Editing a minibinder against a Corynebacterium DNA methylase

The target is a DNA methylase from Corynebacterium: MLFDATVIPRKPHQVMPGVVHLPAFFTSDEQREIIEQARELARSVADTPVAMRQPRVGKGQMDAWMLSLGWFWATNPYRMLQEVDGYQVPPVPENFQRIAGEVMDRAREIDPRVGETPRVETALVNFYPPGKGMGMHVDAEEESENAVVSLSFGQDCVFRIEGHDILLMSGDALVFGGPARRARHGVLGAKKGTSALLEGRLNITMRQMEK

The starting minibinder, our first working design, is: DDDDEEGEDGGSYAIRRALKHQARNARALIRFLAGERDEDEEAEDAELSADSQEELAAELEALEAIIRSLGQ

This is the structural model for those sequences.
């Protein structure tokens, strides 16, 4: 069973130590604004080495289309870069820091172990085509232990972190920090027909790079 | 991933399936970048437009060019 909706409440709650789910954190208008902001960012670099791309991992290729902000997440080998082939990585938008603060304030009310608000020095904008997900992994390329703030828009998905499955819907925020900062996690495929805002799923993960 | 394949040409089937998959992903990105929403369409099989490996490869190249053009 991937999840049991009758057991997973749609209220703010602690999933496990250091993991907080904030359902419906954003209004519909805020969701549309953030989606459009992400779209404009992706378009602004579309014909450059820092364009939104499906990263290659080993001999495979990820299904998600990924745009790096602030620092570029490179693969083969994994590393964080501030420029690629002379092109600067797009900066993290100013409003992302405010959003991270608001999310973390709410998350700490539920579980203070999520820790301090991260300085949003990098963000990944991931577009998942309908039905697509991401395999289990650990976020290991940042020296900071401050929390990851994850925003979800568009189609529903099941997010798996350690042994827990979470239904994420458009407008939800998820935080993992403290004891869960390095937890293994992945995304089961985006569920067709669950959003009028977007055909697919958009995820924005905001992270601190340096201590 | 539900296909209508019969398994006749194992290698050719696998390559065509991968190209169809990539084309669907590319179309999804184009819709995202362009700001289009799905109309209330049924989940029809978008793979009906191209069948041969050569046709699918050409379609994928065209889709990738469209993606680049959206950045100007």
């Amino acid at each position: 069973m991937l999840f049991d909706a009758t057991v997973i409440p749609r209220k703010p709650h602690q999933v496990m130590p250091g993991v907080v789910h904030l359902p419906a954190f954003f209004t519909s208008d805020e969701q549309r604004e953030i989606i459009e902001q992400a779209r404009e960012l992706a378009r602004s670099v579309a014909d450059t080495p820092v364009a939104m791309r499906q990263p290659r991992v080993g001999k495979g290729q990820m299904d998600a289309w990924m745009l790096s902000l602030g620092w570029f997440w490179a693969t083969n080998p994994y590393r964080m870069l501030q420029e690629v082939d002379g092109y600067q990585v797009p900066p993290v938008p100013e409003n992302f820091q405010r959003i991270a603060g608001e999310v973390m304030d709410r998350a700490r009310e539920i579980d203070p172990r999520v820790g301090e608000t991260p300085r949003v020095e990098t963000a990944l904008v991931n577009f998942y085509p309908p039905g697509k997900g991401m395999g289990m992994h650990v976020d290991a390329e940042e020296e900071s232990e401050n929390a990851v703030v994850s925003l979800s828009f568009g189609q529903d998905c099941v997010f798996r972190i350690e042994g827990h499955d979470i239904l994420l819907m458009s407008g939800d925020a998820l935080v993992f920090g403290g004891p869960a900062r390095r937890a293994r996690h992945g995304v089961l495929g985006a569920k067709k027909g669950t959003s009028a805002l977007l055909e697919g799923r958009l995820n924005i993960t905001m992270r601190q790079m340096e201590k | 991933d539900d296909d209508d394949e019969e398994g006749e040409d194992g290698g050719s089937y696998a390559i065509r399936r991968a190209l169809k998959h990539q084309a669907r992903n590319a179309r999804a990105l184009i819709r995202f970048l362009a700001g289009e929403r799905d109309e209330d369409e049924e989940a029809e099989d978008a793979e009906l437009s191209a069948d041969s490996q050569e046709e699918l490869a050409a379609e994928l190249e065209a889709l990738e060019a469209i993606i680049r053009s959206l950045g100007q």

Every structure and outcome here comes from comparing computed models of the complex, and none is measured.

Is editing the binder's aspartate 38 to asparagine and glycine 71 to glutamate likely to hurt the interaction? Yes, it is predicted to hurt badly. Asp38 sits in a loop near the like charge of target Glu199, while Gly71, in the third helix, grazes target Arg43 and Ala46. The candidate cannot be placed reliably on the target, so its contacts offer no explanation, and both edits are dropped.

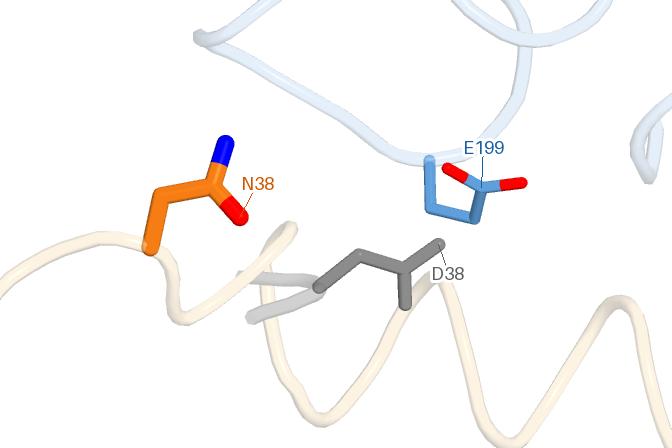
Aspartate 38 to asparagine is overlaid on the working design's pose near target Glu199, with the old side chain gray, the new one orange and the target blue. These views use one predicted model apiece and draw its polar contacts as dashes; a bond that most other predictions lack is treated as absent in the text.

Would changing alanine 28 to serine loosen the binder's grip? Yes, its predicted grip loosens. Ala28, in the first helix, rests against target Phe127 and Pro129. Serine keeps only the proline contact, and binder His21 loses its hydrogen bonds to target Asp63 and Lys132. A hydroxyl probably suits this nonpolar patch less well than a methyl group, and alanine stays.

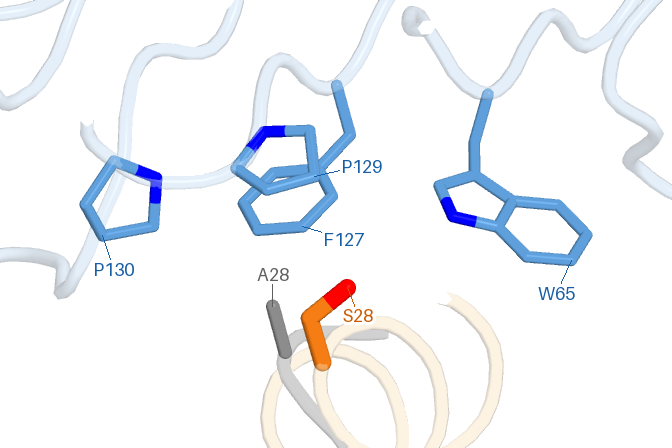
Alanine 28 to serine is shown with target Trp65, Phe127, Pro129 and Pro130.

Is asparagine 25 to glutamine, together with phenylalanine 32 to tyrosine, beneficial, detrimental or neutral? Strongly detrimental, by prediction. In the binder's first helix, Asn25 has a backbone hydrogen bond with target Trp65, and Phe32 nestles among target Arg39, Met52, Phe127, Leu198 and Leu202. The candidate finds no convincing position and is set aside. Tyrosine's hydroxyl may fit poorly in that largely greasy pocket, though either edit could be responsible.

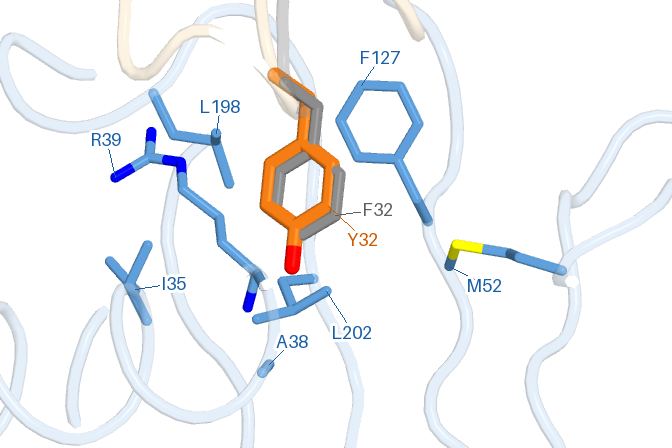
Phenylalanine 32 to tyrosine is shown among target Arg39, Met52, Phe127, Leu198 and Leu202.

Are leucine 29 to alanine and phenylalanine 32 to tryptophan likely to harm the interaction? Yes, the expected harm is large. Binder Leu29, also in the first helix, lies against target Trp65. Alanine may leave a gap there, while tryptophan may overfill the neighboring pocket. With no dependable model of the complex, both ideas remain guesses, and neither edit is kept.

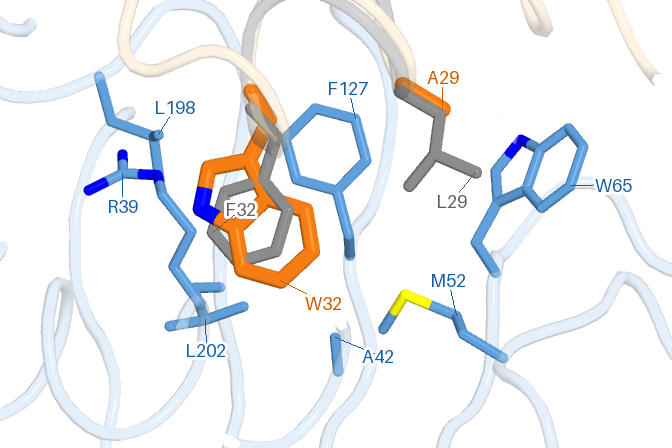
Leucine 29 to alanine and phenylalanine 32 to tryptophan appear with target Arg39, Met52, Trp65, Phe127, Leu198 and Leu202.

With leucine 29 to phenylalanine and glutamate 64 to phenylalanine, would the binder lose grip? No, its modelled grip tightens. Where Leu29 meets only target Trp65, Phe29 also reaches Met52 and Phe127. In the binder's third helix, Glu64 has no lasting contact, but Phe64 settles against target Trp65, as does binder Ile67. The added nonpolar contact seems to outweigh the loss of hydrogen bonds to target Asp63 and Trp65. Both edits enter the working design, their separate shares unknown.

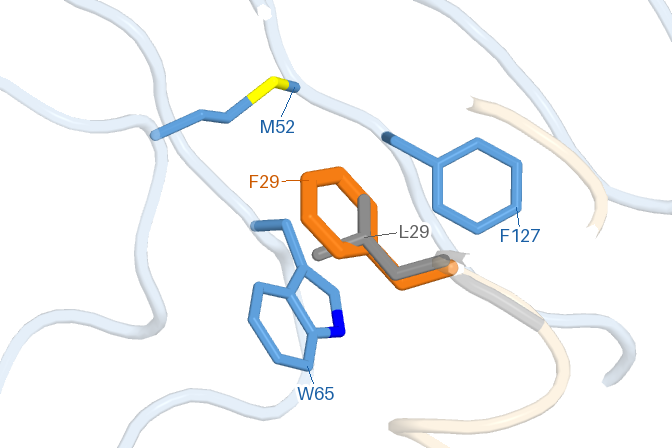
Leucine 29 to phenylalanine is shown with target Met52, Trp65 and Phe127.

Does aspartate 38 to asparagine alone count as beneficial, detrimental or neutral? It is predicted to be neutral. Binder Asn38 lies more closely against target Glu199 than the aspartate does, to no clear advantage, and is not kept. This casts suspicion on glycine 71 to glutamate in the first candidate, although the working design has since changed.

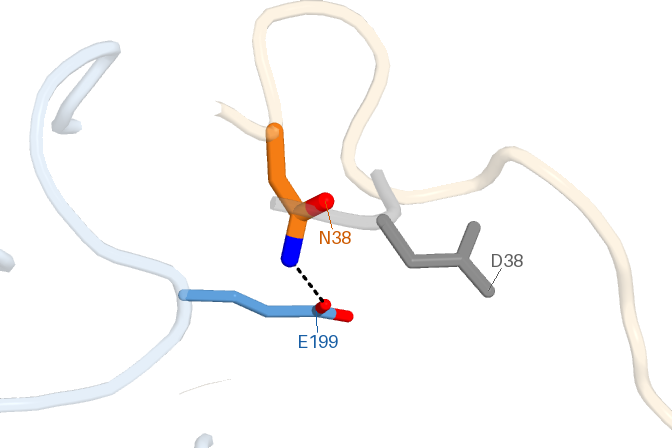
Aspartate 38 to asparagine appears beside target Glu199, with the working design overlaid on the candidate's pose.

Should we expect leucine 33 to aspartate and aspartate 38 to lysine to hurt? Yes, the predicted interaction is far worse. Binder Leu33 has a backbone hydrogen bond with target Arg43, and binder Asp38 brushes target Glu199. Both new charges look complementary, yet the candidate has no trustworthy placement and is dropped. One possibility is that aspartate, a poor helix former, unsettles the end of the first helix.

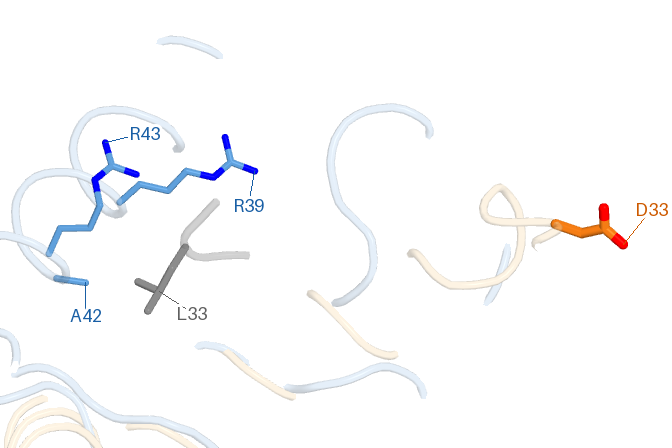
Leucine 33 to aspartate is overlaid on the working design's pose near target Arg39, Ala42 and Arg43.

Would arginine 37 to alanine with glutamate 39 to asparagine weaken the binder's hold? No, the computed hold stays about the same. In the binder's loop, Arg37 hydrogen bonds to the backbone of target Ser195 and Ala196, and alanine gives this up. Position 39 has no consistent partner before or after. These loop bonds appear dispensable, and the working design is unchanged.

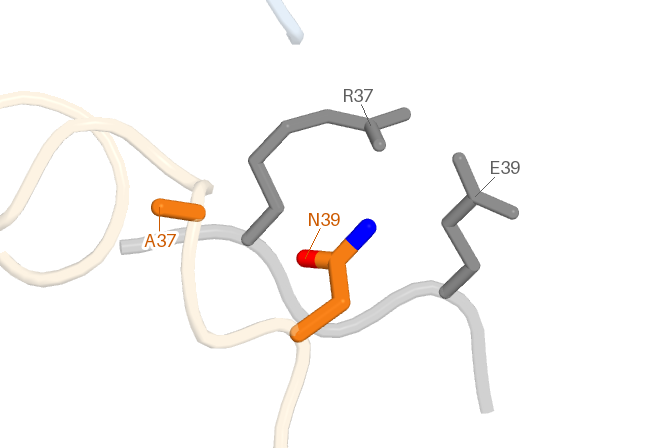
Arginine 37 to alanine and glutamate 39 to asparagine appear with the working design overlaid on the candidate's pose and no target residue close enough to draw.

Is the pairing of glutamine 22 to threonine and leucine 70 to valine helpful, harmful or neutral? Very harmful, in the prediction. Binder Gln22 has no regular partner and Leu70 only skims target Arg43, so the old contacts do not explain why this candidate cannot be positioned with confidence. Both new side chains branch close to the backbone, which may destabilize their helices. Neither is kept.

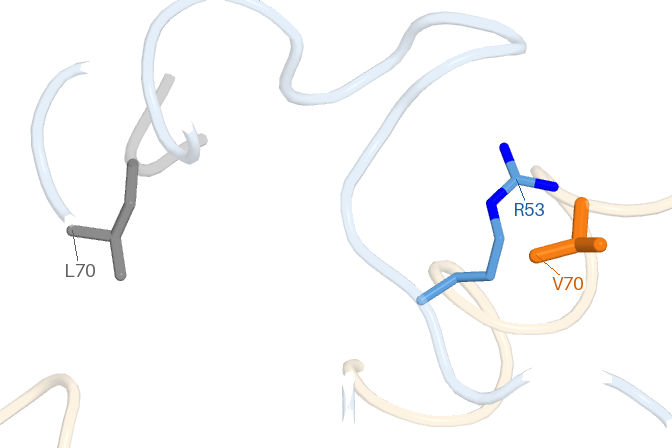
Leucine 70 to valine is overlaid on the working design's pose, with target Arg53 drawn.

Is glutamate 39 to glutamine likely to damage the interaction? No, it is predicted to stay much the same. Neither side chain engages the target steadily from this binder loop, so its charge probably matters little. Glu39 remains.

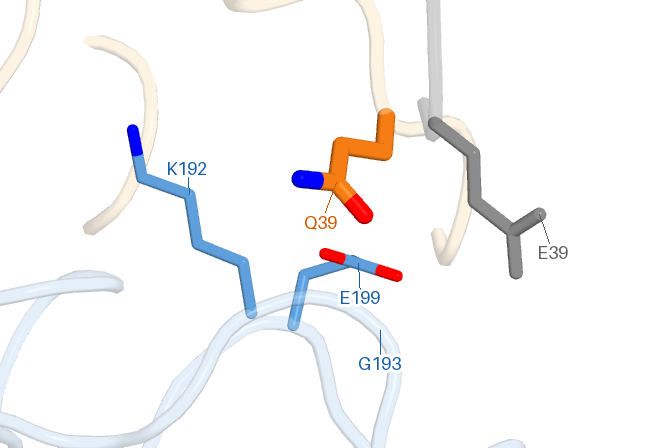
Glutamate 39 to glutamine is shown with target Lys192, Gly193 and Glu199.

If we change leucine 70 to phenylalanine, does the binder lose grip? No, its grip is expected to tighten. Near the end of the third helix, Leu70 hardly reaches target Arg43, whereas Phe70 lies against it. A broad aromatic ring plausibly suits arginine's long chain and flat, charged tip. The gain belongs to this edit alone, and it joins the working design.

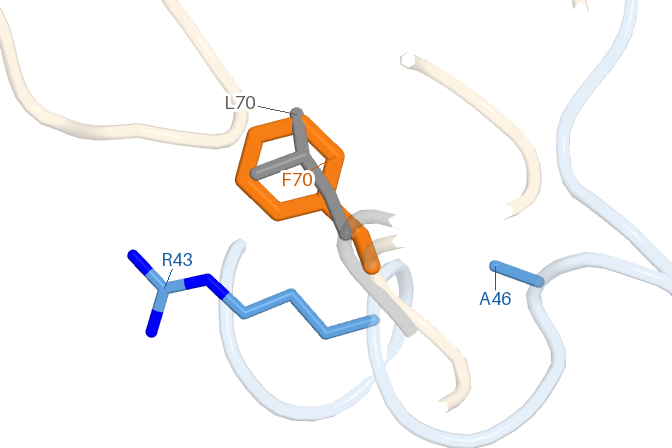
Leucine 70 to phenylalanine is shown with target Arg43 and Ala46.

Would you call aspartate 38 to leucine beneficial, detrimental or neutral? The prediction is neutral. Leucine removes the binder's negative charge beside target Glu199 and rests against that residue. As with asparagine, nothing clear is gained, suggesting that any repulsion here is mild. Asp38 stays.

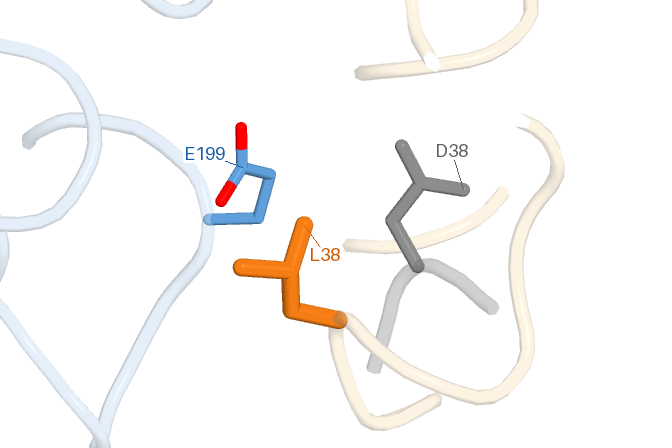
Aspartate 38 to leucine is shown beside target Glu199.

Are asparagine 25 to aspartate and phenylalanine 64 to aspartate likely to hurt? No, the modelled interaction is about the same. In the working design, Asn25 hydrogen bonds to target Gln54, Trp65 and the backbone of Asp63. Asp25 trades these bonds for a salt bridge with target Lys132, while binder position 64 loses touch with target Trp65. Binder Arg68 also gains a salt bridge with target Asp47. Gains may offset losses, or Phe64 may contribute little. Neither edit is adopted.

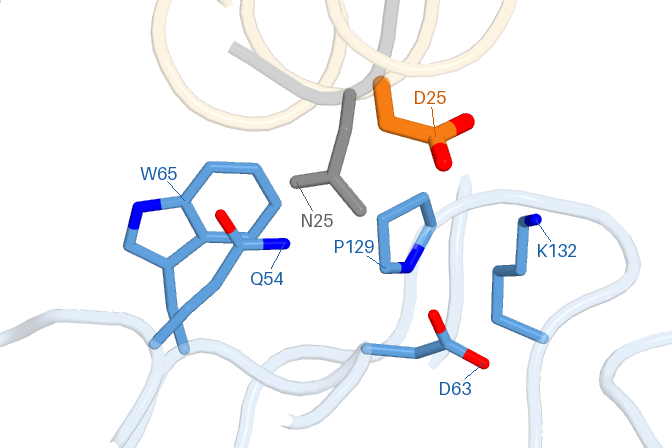
Asparagine 25 to aspartate is shown with target Gln54, Asp63, Trp65, Pro129 and Lys132.

Would asparagine 25 to leucine with aspartate 51 to methionine loosen the grip? No, the predicted grip tightens. Leu25 gives up asparagine's hydrogen bonds and fits against target Asp63, Pro129 and Lys132. Elsewhere, binder Glu41 gains a salt bridge with target Lys192, and binder Phe29 parts from target Phe127. Loop position 51 has no stable contact either way, so leucine's packing is the likelier cause, though an indirect effect of methionine is possible. Both edits are carried forward.

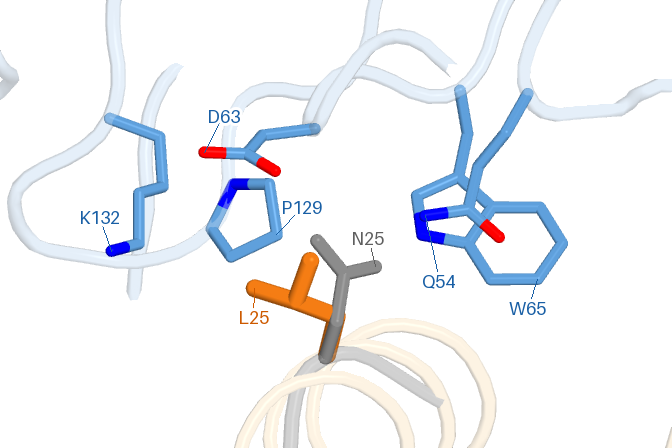
Asparagine 25 to leucine is shown with target Gln54, Asp63, Trp65, Pro129 and Lys132.

Is alanine 26 to phenylalanine plus arginine 68 to lysine a gain, a loss or neither? Neither, as computed. Binder Phe26 leans on target Trp65, which alanine scarcely reaches, but binder Phe64 loses its own contact there, so one ring may simply replace another. Lys68 meets target Asp47 just as arginine does. The working design stands.

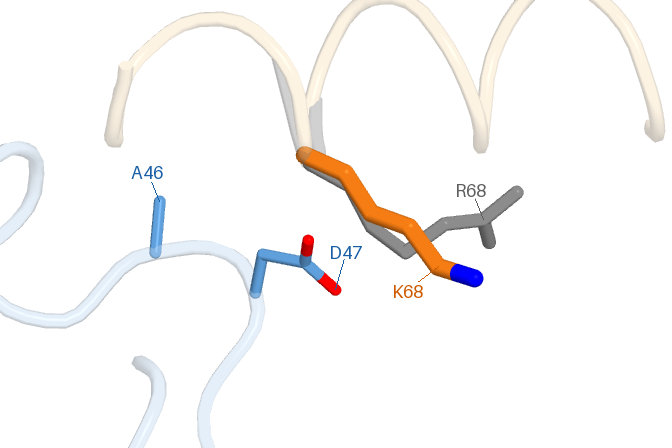
Arginine 68 to lysine is shown with target Ala46 and Asp47.

Are glutamine 22 to lysine and arginine 37 to asparagine likely to impair the interaction? No, little change is predicted. Binder position 22 switches its hydrogen bond from target Gln54 to Gln61. Asn37 retains a bond to the backbone of target Ala196, adds one to that of Glu199 and touches Leu198. These polar arrangements seem roughly interchangeable, and the edits are left behind.

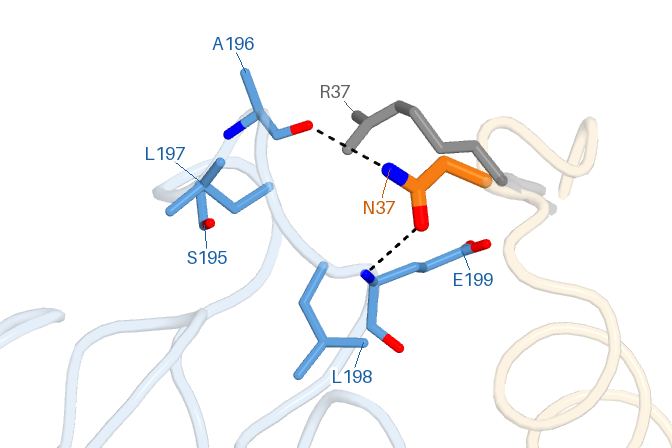
Arginine 37 to asparagine is shown with target Ser195 through Glu199.

With phenylalanine 32 to tyrosine and glutamate 41 to glutamine, would the binder lose its hold? Yes, its predicted hold weakens greatly. The edits add a hydroxyl to the ring facing target Phe127, Leu198 and Leu202, and remove the second helix's charge that pairs with target Lys192. No reliable complex emerges, and both are dropped. Every candidate altering Phe32 fares far worse, which implicates that position, though each also carries another edit.

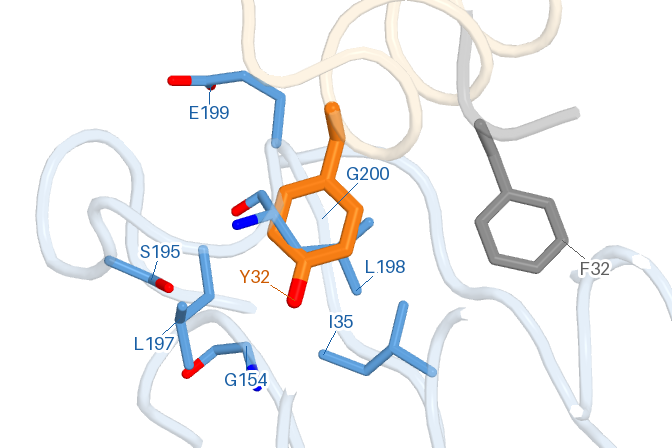
Phenylalanine 32 to tyrosine is overlaid on the working design's pose near target Ile35, Leu197, Leu198 and Glu199.

The best design overall carries Leu25, Phe29, Met51, Phe64 and Phe70. Its interface is modelled with confidence and is predicted to be far better than that of the start. Its sequence is: DDDDEEGEDGGSYAIRRALKHQARLARAFIRFLAGERDEDEEAEDAELSAMSQEELAAELEALFAIIRSFGQ

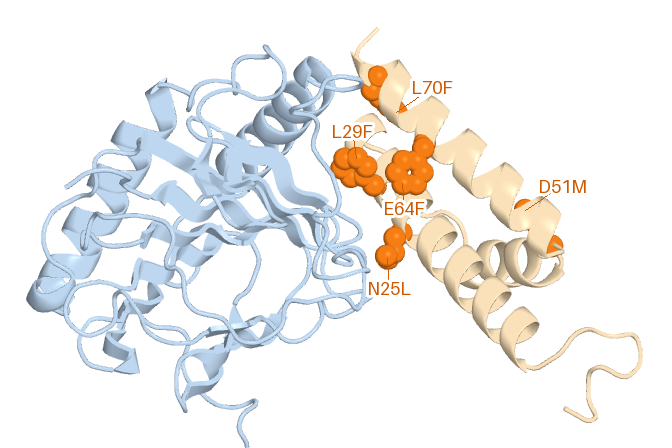
The whole final complex shows the target in pale blue and the binder in pale orange, with side chains that differ from the start as orange spheres.

The predictions favor a nonpolar face on the binder's first helix: leucine at 25 against target Pro129 and Lys132, alanine at 28 beside Pro129, phenylalanine at 29 against Met52 and Trp65, and phenylalanine at 32 among Arg39, Phe127, Leu198 and Leu202. On the third helix they favor phenylalanine at 70 against target Arg43, while the case for a ring at 64 is less certain. Binder Glu41 offers a salt bridge to target Lys192, though its value is never tested alone.

The predictions give little reward to edits at binder loop positions 37 to 39, and they disfavor serine at 28. On the weaker evidence of paired edits, they also argue against tyrosine or tryptophan at 32, alanine at 29, aspartate at 33, glutamate at 71, and threonine at 22 combined with valine at 70.